Engineer: How does a small protein grip a surface where greasy side chains and exposed backbone lie among charged groups? The target is a molybdate ABC transporter substrate-binding protein from Alphaproteobacteria.

Its sequence is: MLDRIGRWCAALALLLGLGLSCQAAWAAGPTVLAAASLRESMNAAADAWAAKGHARPVISFAGSSALARQIEAGAPADIFVSADERWMDYLQARKLIRTATRRSFLANDIVLIAPKASPVKLAIKPGFPLARTLGSRRLAMADTNAVPAGRYGKEALQKLGVWNSVSGKIASAENVRVALAFVSRDETPLGVVYATDAKADPGVRVVGTFPRSTHTPISYPVALTARAANREAEAFRTFLISSRGKAVFARFGFRTN

The starting minibinder, 63 residues long, is: MKREKYKVYFLPKDKPPIYLGEKEVEFKGNEAIIYNVGSQGPVWVVPRNLFNKFFKLEKVKRR

Analyst: Every structure and outcome here is a computed prediction, with nothing measured. Each mutant of the binder is built from and compared with the reference, the best design so far.

Engineer: Does glycine 41 to valine strengthen the binder's hold?

Analyst: No, predicted binding gets far weaker. The binder's Gly41 sits in a loop, grazing target Val178 and Ala181, and the mutant cannot be placed reliably. Valine may lack room, or the loop may need glycine's backbone freedom.

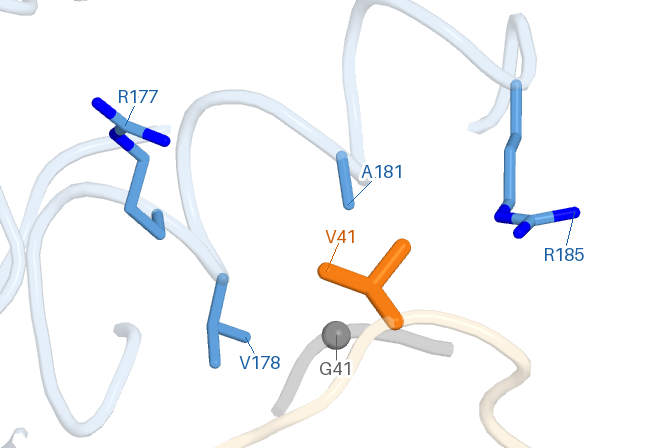
Glycine 41 to valine, with the old residue gray, the new orange, and target Arg177, Val178, Ala181 and Arg185 blue. The close-ups each come from a single predicted structure, whose polar contacts are dashed; the text counts only contacts that most of the models share.

Engineer: Does serine 39 to aspartate weaken the interaction?

Analyst: No, the modelled interaction is essentially unaffected. This loop position trades a faint touch on target Val178 for packing against Phe182, with no evident benefit, so serine stays.

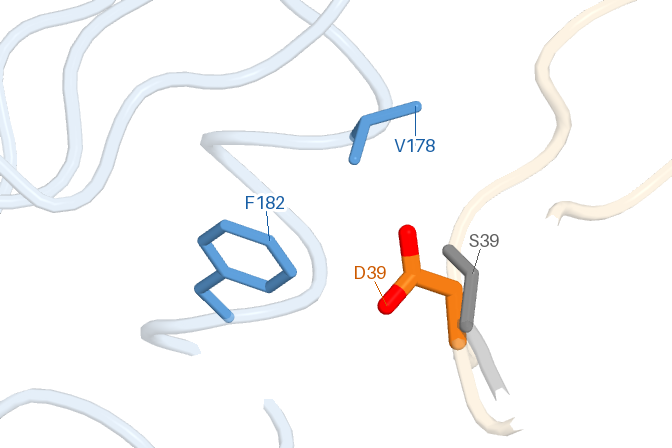
Serine 39 to aspartate, with target Val178 and Phe182.

Engineer: Sort tryptophan 44 to alanine: stronger binder, weaker binder, or no change.

Analyst: No change is predicted. From the binder's fourth strand, Trp44 covers target Ala62, Ala66, Leu67 and Gln70, whereas alanine only skims Phe61 and Ala62. The ring seems to contribute little overall, though new packing of binder Pro12 against target Ala73 might compensate.

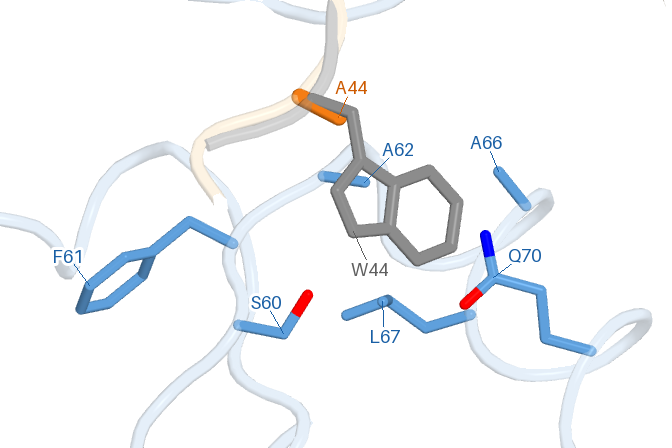
Tryptophan 44 to alanine, with target Ala62, Ala66, Leu67 and Gln70.

Engineer: Does valine 43 to glutamate strengthen the hold?

Analyst: No, computed binding stays roughly where it was. Either residue on the fourth strand lies against target Glu174 and makes a backbone hydrogen bond to Asn175, which may explain the tolerance.

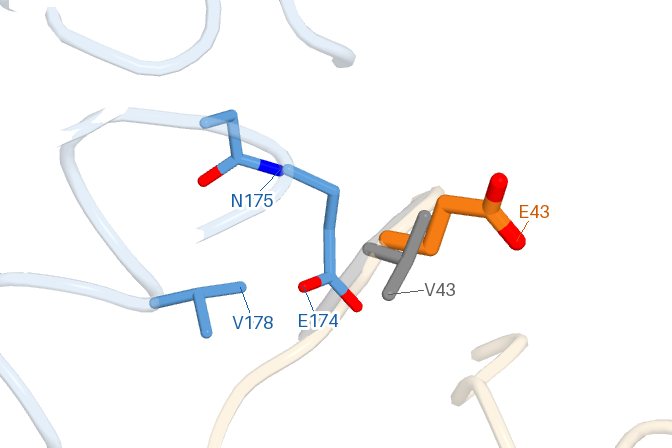
Valine 43 to glutamate, with target Glu174, Asn175 and Val178.

Engineer: Does proline 12 to alanine weaken the interaction?

Analyst: No, the predicted interaction tightens greatly, and this mutant becomes the reference. Both residues make only slight contact with target Ala73, but the binder's neighbouring Lys13 gains a backbone-to-backbone hydrogen bond there. Removing proline's ring plausibly lets the loop settle, outweighing binder Phe10's lost contact with target Ala75.

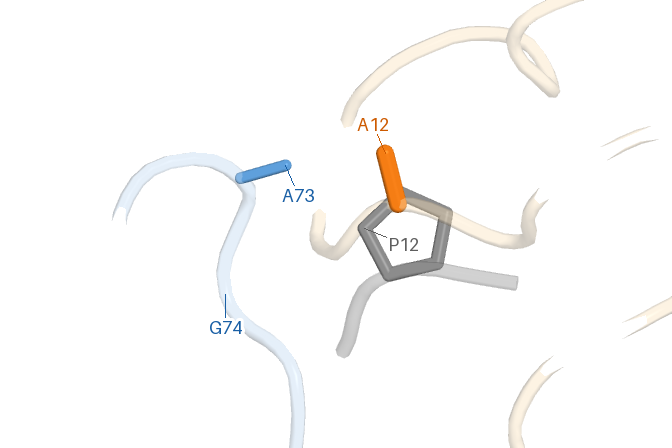
Proline 12 to alanine, with target Ala73 and Gly74.

Engineer: Is lysine 23 to glutamine stronger, weaker, or unchanged?

Analyst: Much weaker, by prediction. Lys23, on the binder's second strand, just reaches target Glu174, while glutamine finds no lasting partner. Opposite charges attract across a gap, so the lysine may matter more than its light contact suggests.

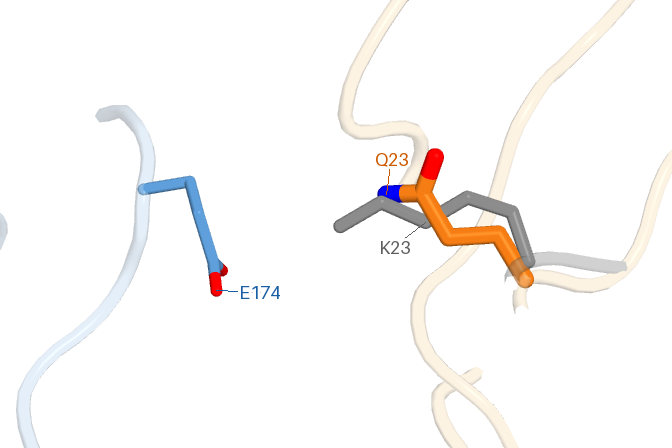
Lysine 23 to glutamine, with target Glu174.

Engineer: Does valine 43 to tyrosine strengthen binding?

Analyst: No, binding is expected to weaken. Tyrosine keeps valine's contacts with target Glu174 and Asn175, and hydrogen bonds even appear elsewhere, to target Arg185 and Ser60. The contacts don't explain this loss.

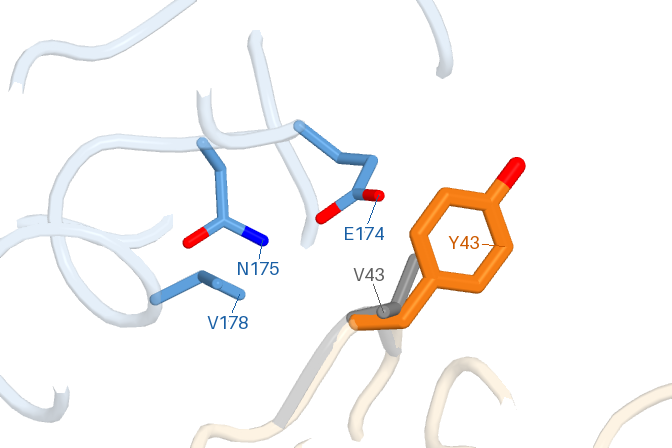
Valine 43 to tyrosine, with target Glu174, Asn175 and Val178.

Engineer: Does leucine 50 to methionine weaken the interaction?

Analyst: Yes, it weakens the modelled interaction sharply. Leu50, in the binder's helix, rests against target Thr31 and Val58. Methionine hardly engages them, and binder Phe54 loses target Leu33. Both side chains are hydrophobic, so leucine's branched shape is probably what seats the helix.

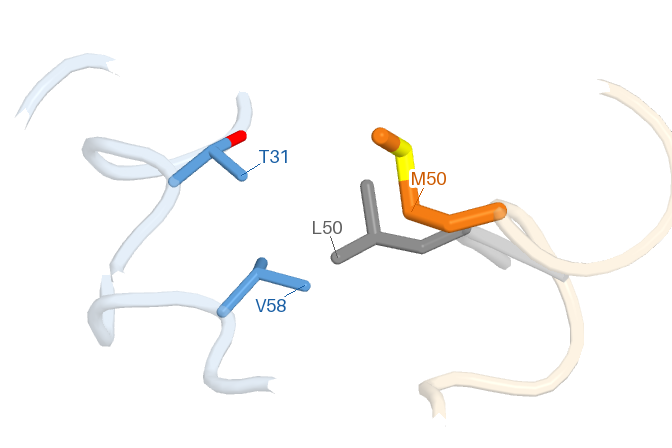
Leucine 50 to methionine, with target Thr31 and Val58.

Engineer: Which bin takes phenylalanine 54 to isoleucine: stronger, weaker, or no change?

Analyst: Weaker, by a wide predicted margin. The ring extends from the helix onto target Leu33 and Pro76, while isoleucine merely brushes Ser60 and Gln70. The shorter side chain apparently cannot fill that nonpolar patch.

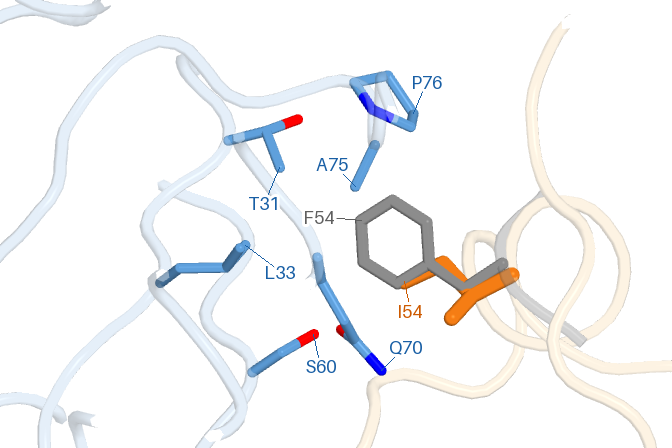
Phenylalanine 54 to isoleucine, with target Leu33, Ser60, Gln70 and Pro76.

Engineer: Take isoleucine 18 to valine, glutamate 31 to tyrosine, isoleucine 33 to valine and tryptophan 44 to arginine together. Do they strengthen the hold?

Analyst: No, predicted binding gets far weaker, with no dependable placement on the target. The two strand isoleucines only graze target Ala73 and Arg39 in the reference. Likelier causes are losing binder Glu31's salt bridge to target Arg39, or putting a charge where tryptophan meets target Ala62, Ala66 and Gln70, but no swap is isolated.

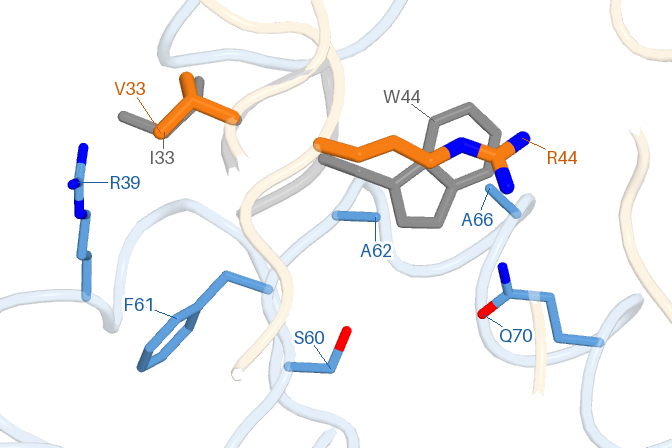
Tryptophan 44 to arginine and isoleucine 33 to valine, overlaid on the reference's pose, with target Arg39, Ala62, Ala66 and Gln70.

Engineer: Does tryptophan 44 to glutamine weaken the interaction?

Analyst: No, the computed interaction tightens greatly, making this the reference. Glutamine keeps the packing against target Ala62, gives up Ala66, and hydrogen-bonds to Ser60 and Gln70. Its amide can both donate and accept. Since alanine changes little in the starting design, satisfying these polar groups seems more useful than bulk.

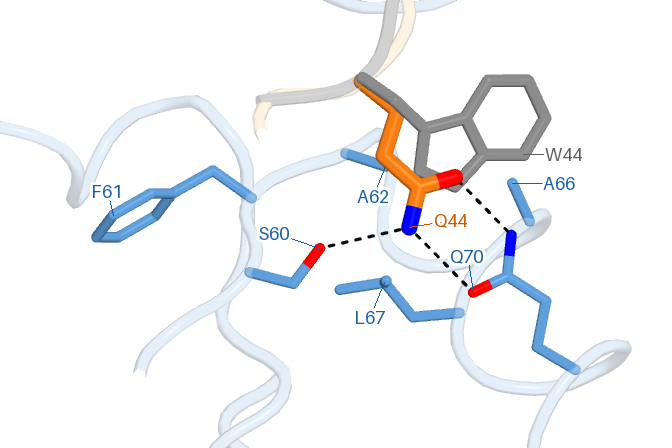
Tryptophan 44 to glutamine, with target Ser60, Ala62 and Gln70.

Engineer: Sort valine 46 to tyrosine: stronger, weaker, or no change.

Analyst: A far weaker binder is predicted. Val46, on the binder's fourth strand, lightly touches target Ser60, and with tyrosine no trustworthy bound arrangement emerges. The ring is probably too large for the space.

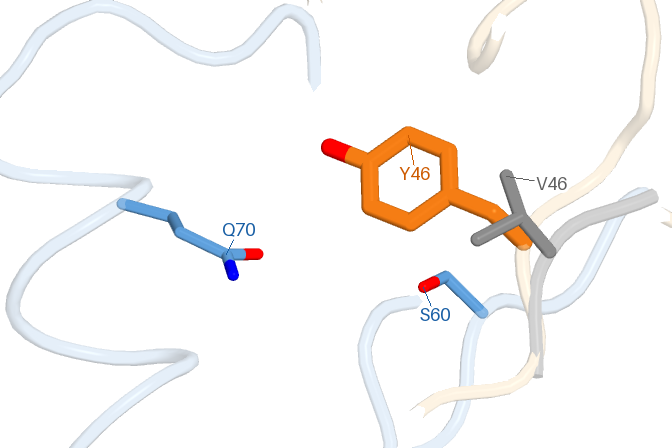
Valine 46 to tyrosine, with target Ser60 and Gln70.

Engineer: Do lysine 13 to arginine, serine 39 to aspartate, glutamine 40 to histidine and valine 46 to isoleucine together strengthen the hold?

Analyst: Yes, they strengthen predicted binding, and all four enter the reference. In the binder's loops, Arg13 keeps lysine's contacts and adds packing against target Arg227 despite their like charges, Asp39 leans on target Phe182, and His40 adds a hydrogen bond to the existing contact with target Arg185. Binder Ile46 fits more closely against target Ser60. No swap earns sole credit, and aspartate alone is neutral in the starting design.

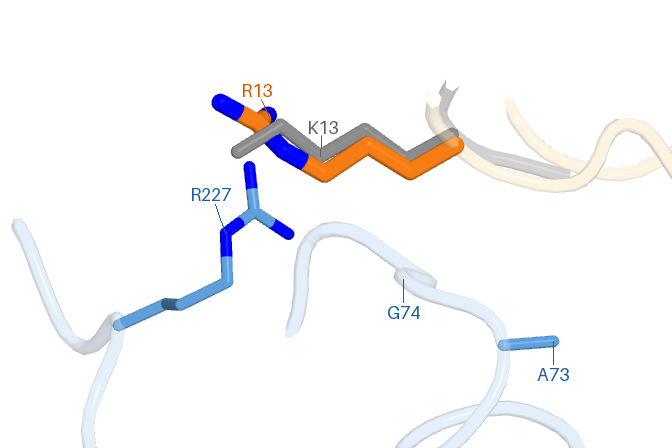
Lysine 13 to arginine, with target Ala73, Gly74 and Arg227.

Engineer: Does phenylalanine 55 to arginine weaken the interaction?

Analyst: Yes, the modelled interaction weakens greatly. Either residue on the fifth strand scarcely meets target Gln70, yet binder Arg13 loses its backbone bond to target Ala73, and binder Ile46 its packing against target Ser60. Phenylalanine may support the fold that positions them.

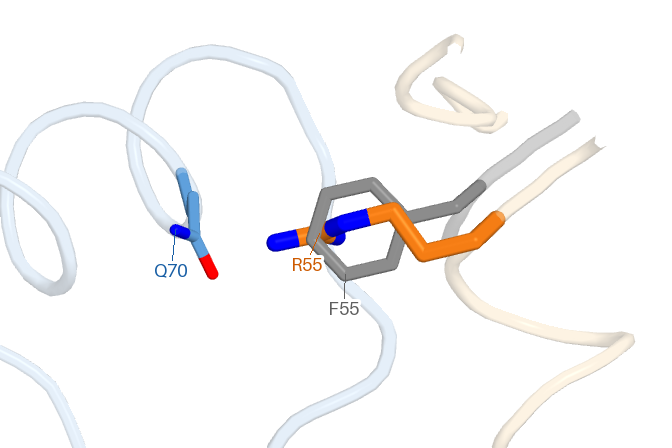
Phenylalanine 55 to arginine, with target Gln70.

Engineer: Combine phenylalanine 10 to leucine, alanine 12 to serine, glutamate 31 to valine and phenylalanine 54 to leucine. Stronger, weaker, or no change?

Analyst: Weaker, the prediction says. Serine gains a hydrogen bond to target Ala73's backbone, but valine forfeits the salt bridge to target Arg39. Leu10, on the binder's first strand, loses target Ala75, and binder Leu54 loses target Leu33 and Pro76. The fourth strand also sheds some packing. Together the losses presumably outweigh the gain.

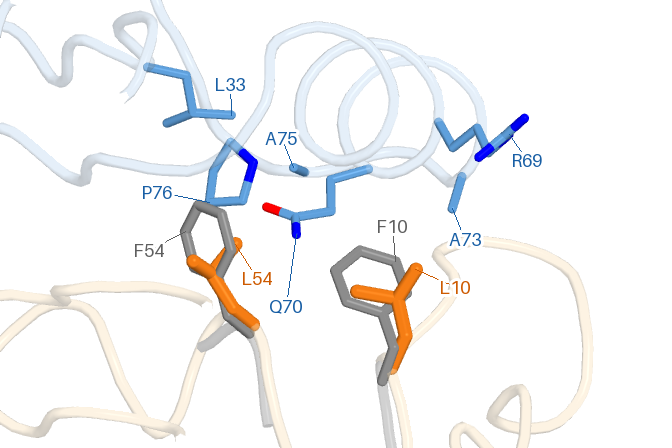
Phenylalanine 10 to leucine and phenylalanine 54 to leucine, with target Leu33, Gln70, Ala73, Ala75 and Pro76.

Engineer: Do arginine 13 to proline, isoleucine 33 to threonine, asparagine 36 to lysine and proline 42 to tyrosine together strengthen binding?

Analyst: No, computed binding gets weaker. Tyrosine adds packing from its loop onto target Ala36 and Phe61. However, binder Pro13, which has no backbone NH, loses the bond to target Ala73, lysine loses asparagine's hydrogen bond to target Glu174, and threonine drops a faint contact with target Arg39. The lost bonds may dominate, though the swaps cannot be separated.

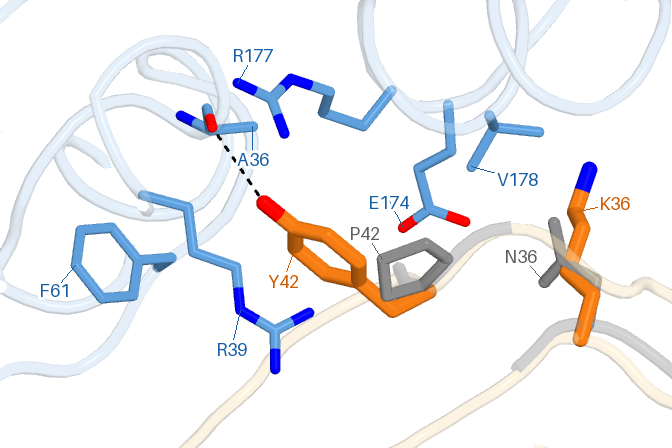
Proline 42 to tyrosine and asparagine 36 to lysine, with target Ala36, Phe61, Glu174 and Arg177.

Engineer: Which design comes out best?

Analyst: The one carrying proline 12 to alanine, lysine 13 to arginine, serine 39 to aspartate, glutamine 40 to histidine, tryptophan 44 to glutamine and valine 46 to isoleucine. It is predicted to bind far better than the start, with a confidently modelled interface.

Its sequence is: MKREKYKVYFLARDKPPIYLGEKEVEFKGNEAIIYNVGDHGPVQVIPRNLFNKFFKLEKVKRR

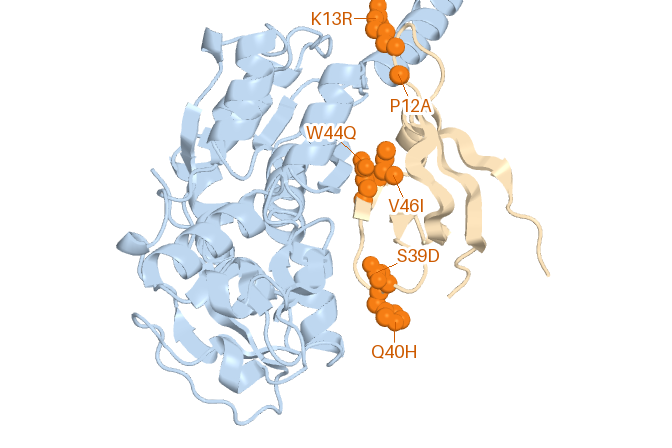
The final complex, with the target pale blue, the binder pale orange, and side chains that differ from the start as orange spheres.

Engineer: What does this target want from a binder?

Analyst: The predictions favor a strand anchored by backbone hydrogen bonds, from binder Val45 to target Phe61 and from binder Pro42 and Val43 to target Asn175, with glutamine at 44 bridging target Ser60 and Gln70. They favor alanine over proline at binder position 12, in a loop whose backbone bonds to target Ala73.

Hydrophobic shape appears to matter too: branched binder Leu50 against target Thr31 and Val58, and aromatic binder Phe54 against target Leu33 and Pro76. The best model also pairs binder Lys23 with target Glu174 and binder Glu31 with target Arg39, though only the lysine is tested alone.

In the binder, the predictions argue against replacing Gly41 with valine, putting tyrosine at 43 or 46, or trading Phe55 for arginine. A residue that hardly touches the target is not necessarily free to change.